Changing a minibinder against a Vibrionaceae carrier domain-containing protein

Target sequence: MFSVIVEIISKIKNDPSLIKIATPESHLIEDLNLDSLDIIDFLLELEVAFDLKFDFDKIDFSMMESIHALQAFIEQEKERSATA

Starting binder: SEVEEAIREFEEIYDAVKNGEVTDKESIKELVKQIKDVEVAEKMLEVIDKIWRQAEDLSEEEKEYALKAVLFMFETVIAFYLREERRRRRRRQ

Computed backbone of the complex, before any changes:
Amino acid sequence: MFSVIVEIISKIKNDPSLIKIATPESHLIEDLNLDSLDIIDFLLELEVAFDLKFDFDKIDFSMMESIHALQAFIEQEKERSATA
Amino acid sequence: SEVEEAIREFEEIYDAVKNGEVTDKESIKELVKQIKDVEVAEKMLEVIDKIWRQAEDLSEEEKEYALKAVLFMFETVIAFYLREERRRRRRRQ
């Protein structure tokens, strides 16, 4: 999961060095510099990569605090989709 | 200010979509094309195209998904503009 997330971020930022720099503690906005429109692009790419459909009404920015927090959000979304 | 004007532009489109006044891809894109900041407008158009590619079957559920994603896009852009305005105020102090 971590490597897939970092690959997507690297692609969106067009910066392959992020693959080596990113850690589970990296803040997606402050450390990896995702801007506002990068965030939507990133979420759409996550849907493709993990076969999810987010409820965009319920997304908040706490999941951007670290890649670890994002992984927990994705796991929660997988469980929600399984019970739908 | 320029930030406040940009926020007004975004809020007008957000409100039109949220209120159901504009709900199709092409009509939303026409409103986005009128945004003064051409770079922002061009990026938004690309994101809108991605949203509709992922909602290829325009059933009511897929249309609702696409509209929620568009609303989230505008909310996020507005939030970042507000952060930038607060950062500018701190630098002036």
């Amino acid at each position: 999961m971590f490597s897939v997330i970092v690959e997507i971020i690297s692609k969106i930022k067009n910066d392959p060095s992020l693959i080596k720099i990113a850690t589970p503690e990296s803040h997606l906005i402050e450390d990896l510099n995702l801007d506002s429109l990068d965030i939507i692009d990133f979420l759409l790419e996550l849907e493709v990569a993990f076969d999810l459909k987010f409820d965009f009404d319920k997304i908040d920015f706490s999941m951007m605090e670290s890649i670890h927090a994002l992984q927990a959000f994705i796991e929660q979304e997988k469980e929600r989709s399984a019970t739908a | 200010s320029e930030v406040e004007e940009a926020i007004r532009e975004f809020e007008e489109i957000y409100d039109a979509v949220k209120n159901g006044e504009v709900t199709d891809k092409e009509s939303i894109k026409e409103l986005v094309k009128q945004i003064k900041d051409v770079e922002v407008a061009e990026k938004m158009l690309e994101v809108i195209d991605k949203i509709w590619r992922q909602a290829e079957d325009l059933s009511e559920e897929e249309k609702e998904y696409a509209l929620k994603a568009v609303l989230f896009m505008f909310e996020t852009v507005i939030a970042f503009y507000l952060r930038e305005e607060r950062r500018r105020r701190r630098r002036r102090q």

All structures and binding effects here are computed rather than measured, so they may be mistaken.

Problem 1. In the binder's helix 4, Phe72 nestles among target Ile40, Leu43, Phe56, Ile59 and Phe61, Val77 meets target Leu37, and Arg83 grazes target Ile29 and Phe61. Do F72H, V77S and R83Q together compromise predicted recognition of the target?

Solution. Yes, predicted recognition suffers. His72 loses target Leu43 and Phe61, Ser77 trades Leu37 for a hydrogen bond to target Ser36, and Gln83 makes no lasting contact. Polar groups probably suit this oily surface poorly, though no single swap can be blamed.

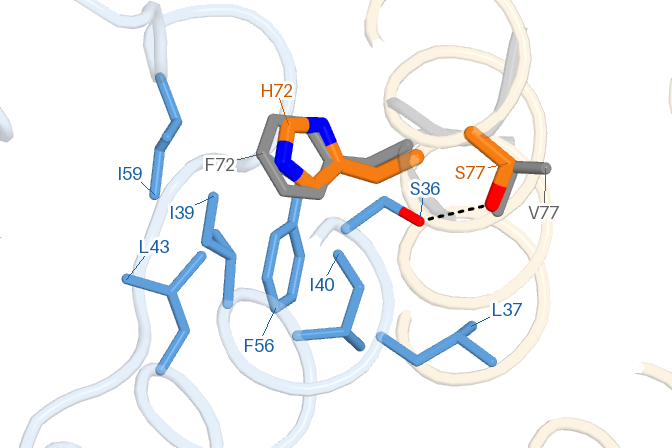
F72H and V77S near target Ser36, Leu37, Ile40 and Phe56, with old side chains gray, new ones orange and target residues blue. Each close-up shows one of several predicted models, with close polar atoms joined by dashes; a bond that most other predictions lack is treated as absent in the text.

Problem 2. Binder Ala69, in helix 4, rests against target Phe56. True or false: A69E weakens predicted binding.

Solution. True, it is predicted to weaken. Glu69 touches target Leu44 and Phe56 but sits near the negative Glu47, and the binder's salt bridges to target Lys53 and Asp55 disappear. Charge repulsion is a likely cause.

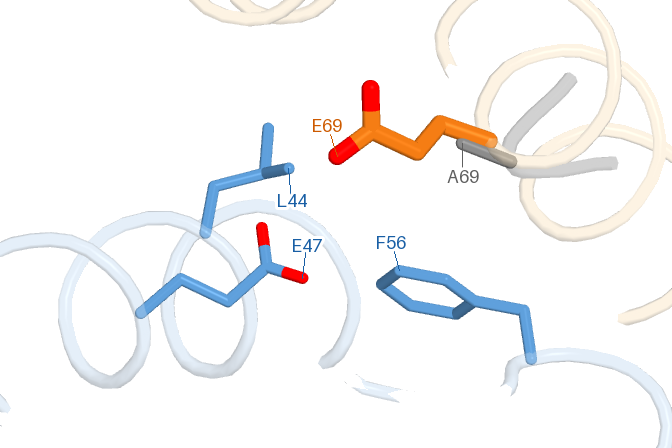
A69E with target Leu44, Glu47 and Phe56.

Problem 3. Binder Lys43, in helix 3, forms a salt bridge with target Asp35 and leans on Leu37. Is the K43R variant expected to hold the target more tightly?

Solution. Seemingly yes, and it becomes the best design so far. Arg43 keeps those contacts and adds a salt bridge to target Asp38, probably because its broad, charged tip can span neighboring carboxylates.

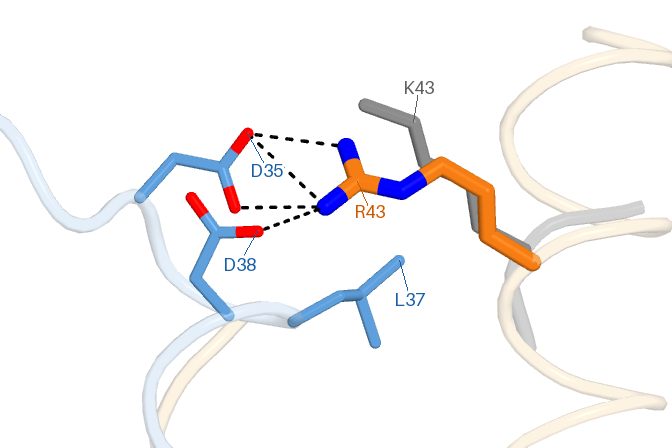
K43R with target Asp35, Leu37 and Asp38.

Problem 4. Binder Lys50 pairs with target Asp41 and Glu45, binder Lys68 pairs with target Asp55 and Asp57, and binder Phe72 fills the hydrophobic patch. If built, would a K50L, K68R, F72P variant be expected to outbind the best design so far?

Solution. Probably not; it is predicted to fall far short. No reliable bound arrangement emerges, so contacts cannot explain the result. Proline may disrupt helix 4, and leucine cannot form salt bridges.

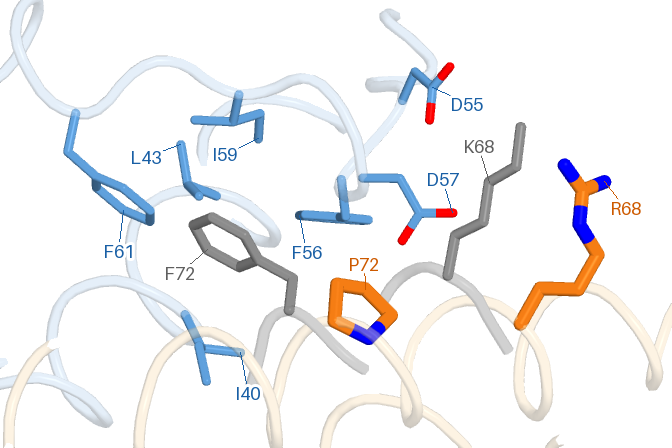
F72P and K68R with target Ile40, Asp55, Phe56 and Asp57.

Problem 5. Binder Glu12, in helix 1, has no lasting target contact. Is predicted binding worse or better with E12S?

Solution. Neither; it is about the same. Ser12 also stays clear of the target, which likely explains why. The swap is not kept.

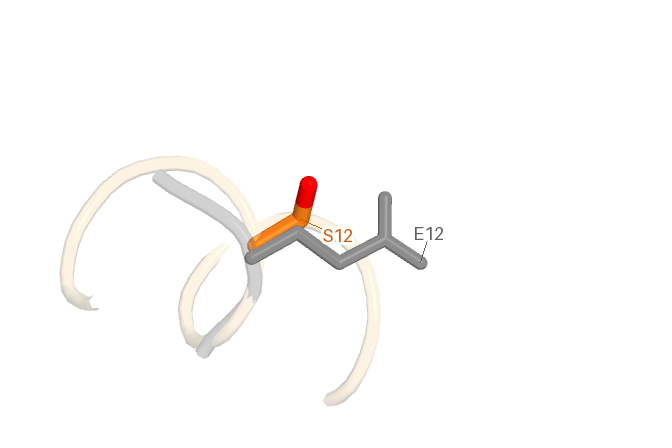
E12S, with no target residue near enough to draw.

Problem 6. Binder Phe72 occupies the hydrophobic patch, Phe80 covers target Ile29, Asp35, Ser36 and Ile39, and Arg83 brushes target Ile29. Do F72L, F80H and R83K compromise predicted recognition?

Solution. Yes, the prediction worsens. Leu72 loses target Leu43, His80 only skims target Ser36, and Lys83 makes no lasting contact. Reduced hydrophobic coverage is a plausible shared cause.

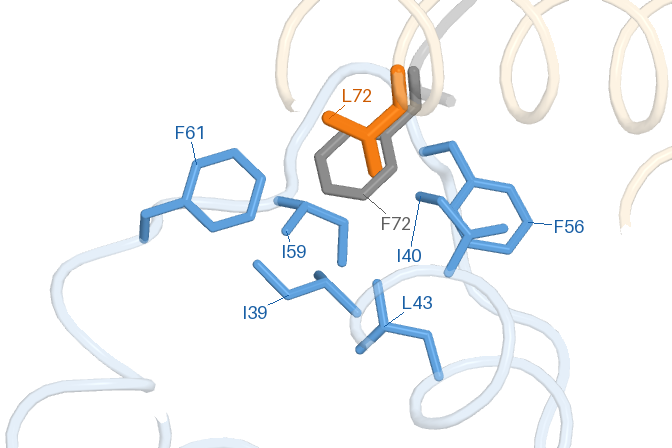
F72L with target Ile40, Leu43, Phe56, Ile59 and Phe61.

Problem 7. Binder Gln54, in helix 3, hydrogen-bonds with the target backbone at Leu44 and Lys53, while binder Leu45 and Ala79 lack steady contacts. True or false: L45Q, Q54R and A79M weaken predicted binding.

Solution. False, predicted binding strengthens, and all three swaps carry forward. Arg54 forms a salt bridge with target Glu47, lies against Val48 and hydrogen-bonds with the backbone at Leu52 and Lys53. Met79 reaches target Phe61, while Gln45 stays out of contact. The longer side chains at 54 and 79 may both help, outweighing binder Lys50's lost bridge to target Glu45.

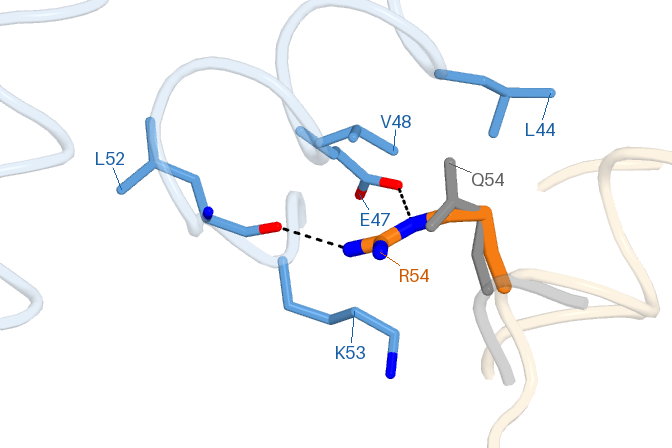
Q54R with target Leu44, Glu47, Val48, Leu52 and Lys53.

Problem 8. Binder Phe72 still contacts target Ile40, Leu43, Phe56, Ile59 and Phe61. Is the F72S variant expected to hold on more tightly?

Solution. Seemingly not; its predicted grip loosens. Ser72 retains only target Phe56, and binder Thr76 loses target Ile40. This lone swap suggests the patch needs a large hydrophobic side chain, consistent with the earlier histidine, proline and leucine variants.

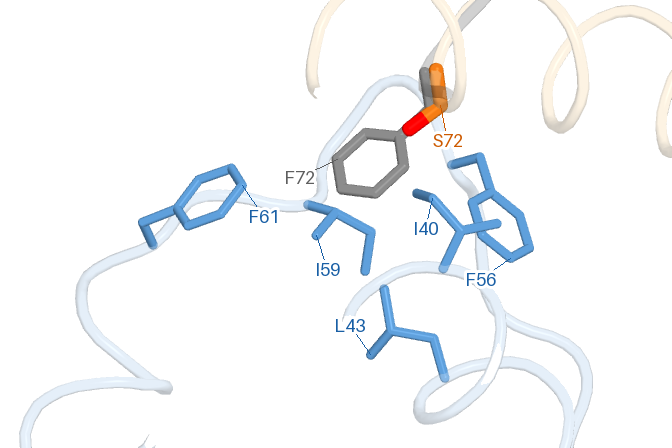
F72S with target Ile40, Leu43, Phe56, Ile59 and Phe61.

Problem 9. Binder Arg43 bridges target Asp35 and Asp38, Ile51 touches target Leu44, and Arg90 has no steady partner. Would an R43H, I51F, R90T variant be expected to bind more strongly than the best design so far?

Solution. Probably not; its predicted binding is far weaker. His43 hydrogen-bonds to target Asp41 but loses the salt bridges, Phe51 spreads across target Ile40, Leu44 and Phe56, and Thr90 remains uninvolved. Lost charge pairing or crowding by the new phenyl ring could be responsible.

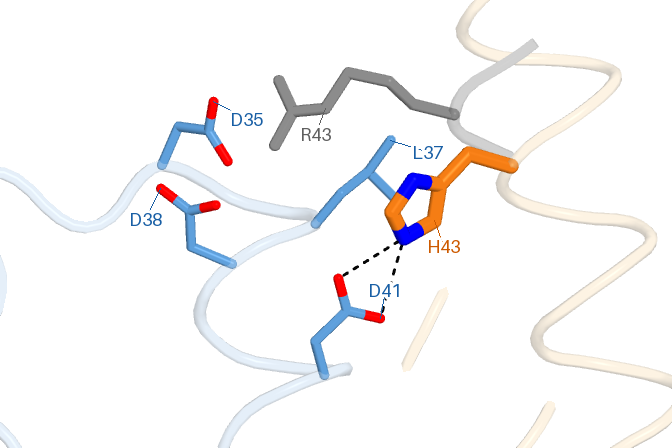
R43H with target Asp35, Leu37, Asp38 and Asp41.

Problem 10. Binder Arg91, near the end of helix 4, makes no steady target contact. Does R91A make predicted binding worse or better?

Solution. Neither; it hardly moves, and the swap is dropped. Ala91 makes no contact either, so this position probably lies outside the interface.

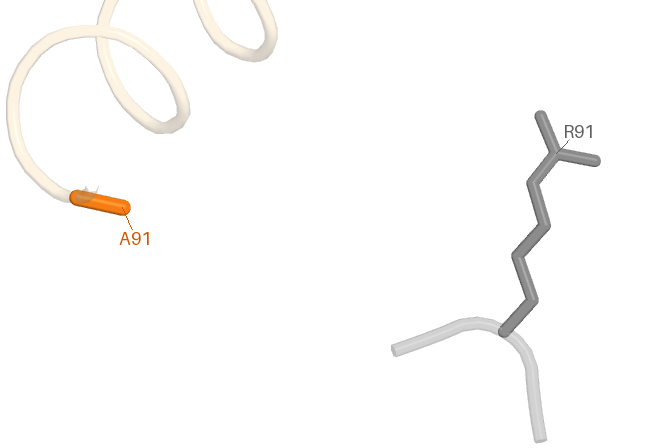
R91A, with the old binder overlaid on the new pose and no target residue close enough to show.

Problem 11. Binder Val40, in helix 3, grazes target Leu37, while Leu71 and Tyr81 in helix 4 lack lasting contacts. Do V40F, L71R and Y81L compromise predicted recognition?

Solution. No, predicted recognition improves, and this becomes the best design so far. Phe40 settles against target Leu37, Arg71 forms a salt bridge with target Asp57, and Leu81 stays out of contact. Fuller hydrophobic cover and an added charge pair plausibly contribute, but their shares are unknown.

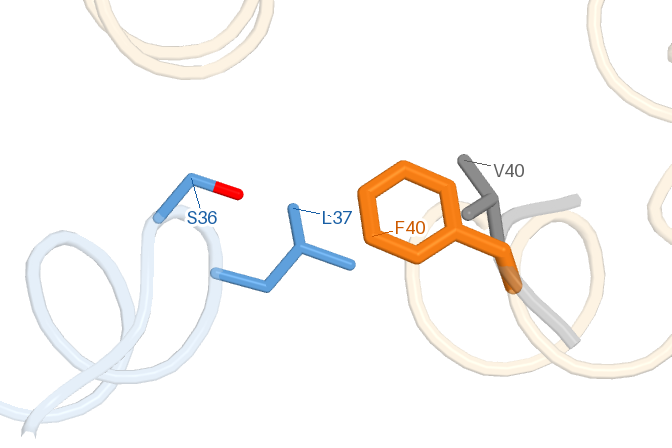
V40F with target Ser36 and Leu37.

Problem 12. Binder Phe10 and Glu12 in helix 1 and Lys25 in helix 2 have no steady target contacts. True or false: F10M, E12S and K25A weaken predicted binding.

Solution. False; the prediction barely shifts, and the swaps are not retained. No replacement engages the target, probably because helices 3 and 4 form the binding face.

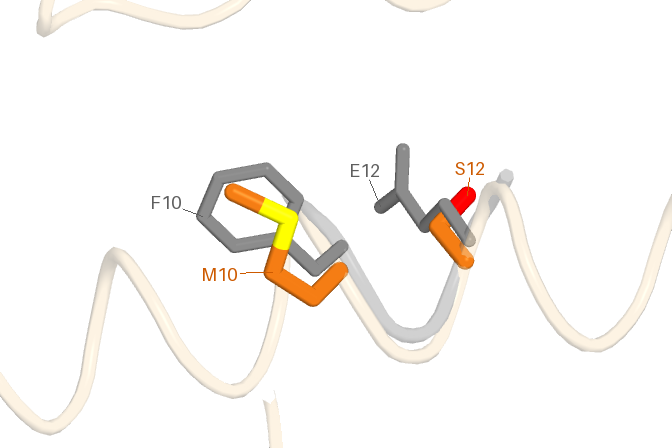
F10M and E12S, with no target residue within drawing range.

Problem 13. In the binder's helix 4, Glu60 and Lys63 lack steady contacts, and Arg83 brushes target Ile29. Is the E60P, K63L, R83E variant expected to hold on more tightly?

Solution. Seemingly not; its predicted grip stays similar, so it is set aside. None of the new residues engages the target. Tolerance of a charge reversal suggests position 83 mattered little in trials 1 and 6.

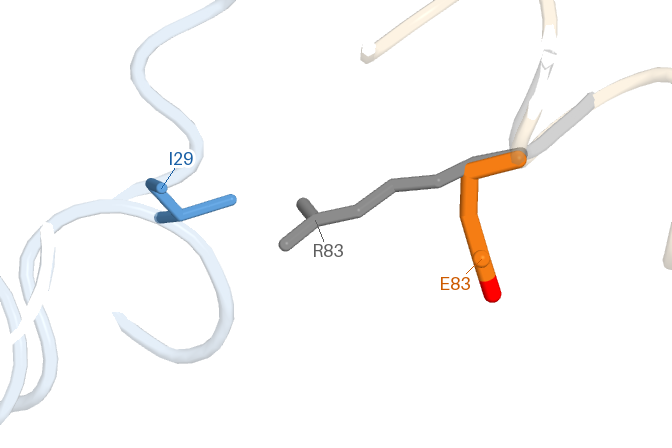
R83E with target Ile29.

Problem 14. Binder Ile35, in a loop, and Lys63 and Ile78, in helix 4, make no lasting target contact. Would an I35V, K63L, I78R variant be expected to outbind the best design so far?

Solution. Probably not; it is predicted to fall short. The replacements also miss the target, and although binder Lys50 loses its close packing against target Asp41, the contacts offer no clear explanation.

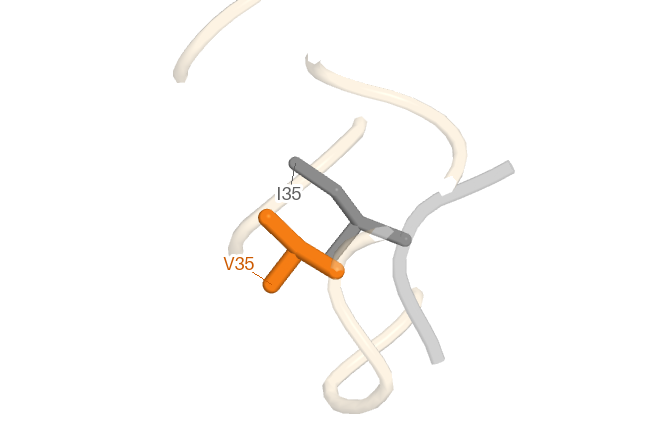
I35V, with no target residue near enough to show.

Problem 15. Binder Phe40 meets target Leu37, Tyr65 hydrogen-bonds to target Glu47 and lies against Lys53 and Phe56, and Phe72 fills the hydrophobic patch. Is predicted binding worse or better with F40Y, Y65D and F72D?

Solution. Far worse, by prediction. Tyr40 adds a hydrogen bond to target Ser36, and Asp65 pairs with target Lys53 but abandons Glu47 and Phe56. Asp72 loses most of the patch and sits near target Asp55 and Asp57. Repulsion and lost aromatic packing probably outweigh the new bonds.

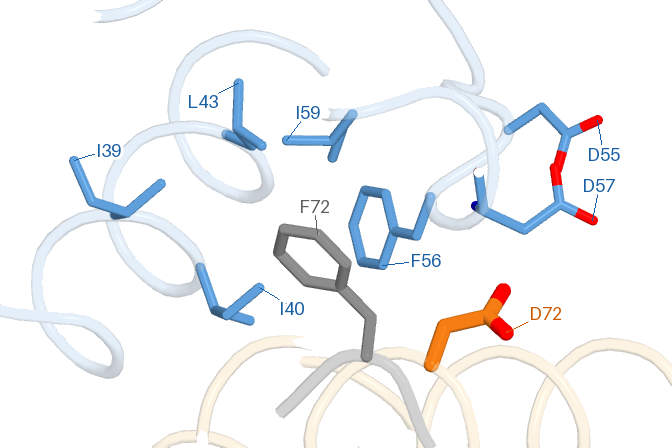
F72D with target Ile40, Leu43, Asp55, Phe56 and Asp57.

Problem 16. Binder Glu12, Ile35 and Lys63 have no steady target partners. Do E12S, I35V and K63L compromise predicted recognition?

Solution. No, predicted recognition is essentially unaffected, and the swaps are not adopted. The new residues stay out of contact too. This points to I78R as the likely liability in trial 14, perhaps by disturbing the binder's own fold.

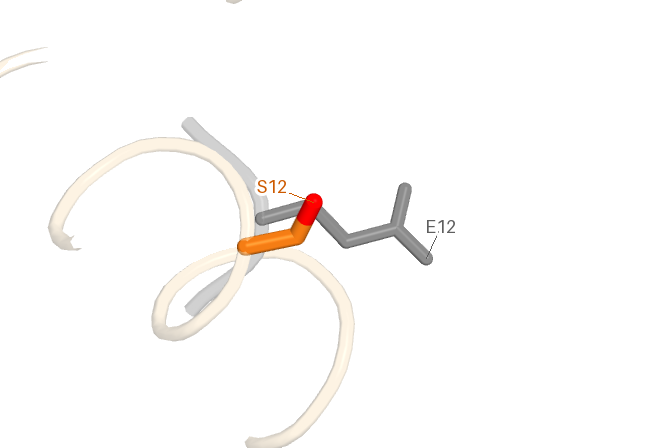
E12S, with no target residue in range.

Problem 17. Binder Phe40 touches target Leu37, Arg54 engages target Glu47, Val48, Leu52 and Lys53, and Met79 touches target Phe61. True or false: F40L, R54P and M79L weaken predicted binding.

Solution. True, it is predicted to weaken. Leu40 and Leu79 keep their partners, but Pro54 has none, and binder Glu62 loses its salt bridge to target Lys53. R54P is the likeliest cause, though it is not tested alone.

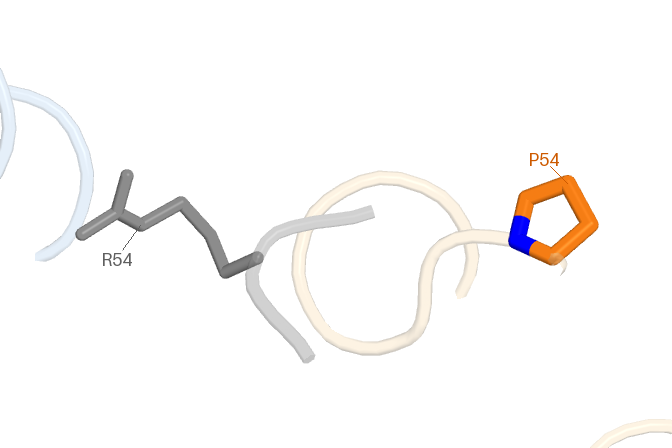
R54P, with the old binder superimposed on the new pose and no target residue close enough to draw.

The best design overall comes from trial 11. It carries V40F, K43R, L45Q, Q54R, L71R, A79M and Y81L, and is predicted to bind far better than the start, with a confidently modelled interface.

Final binder: SEVEEAIREFEEIYDAVKNGEVTDKESIKELVKQIKDVEFAERMQEVIDKIWRRAEDLSEEEKEYALKAVRFMFETVIMFLLREERRRRRRRQ

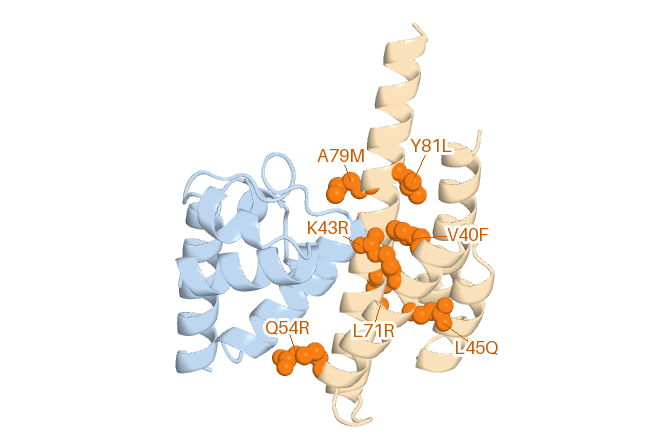
The final complex, with the target pale blue, the binder pale orange and side chains that differ from the start as orange spheres.

The predictions favor a hydrophobic center on binder helices 3 and 4. Binder Phe72 supplies a large nonpolar ring for the patch around target Ile40, Phe56 and Phe61. It is flanked by binder Tyr65 and Phe80 and a small, uncharged Ala69. In the best design, binder Phe40, Met44, Met73 and Val77 also cover target Leu37, and binder Met79 reaches target Phe61.

Around that center, the predictions favor long, positive side chains facing the target's acids: Arg43 for Asp35 and Asp38, Lys50 for Asp41, Arg54 for Glu47, Lys68 for Asp55 and Arg71 for Asp57. Arg43 has the clearest support, since it is tested alone. The predictions disfavor small or polar residues at binder position 72, acids at 69 or 72, proline within the contacting stretches of helix, and probably arginine at 78.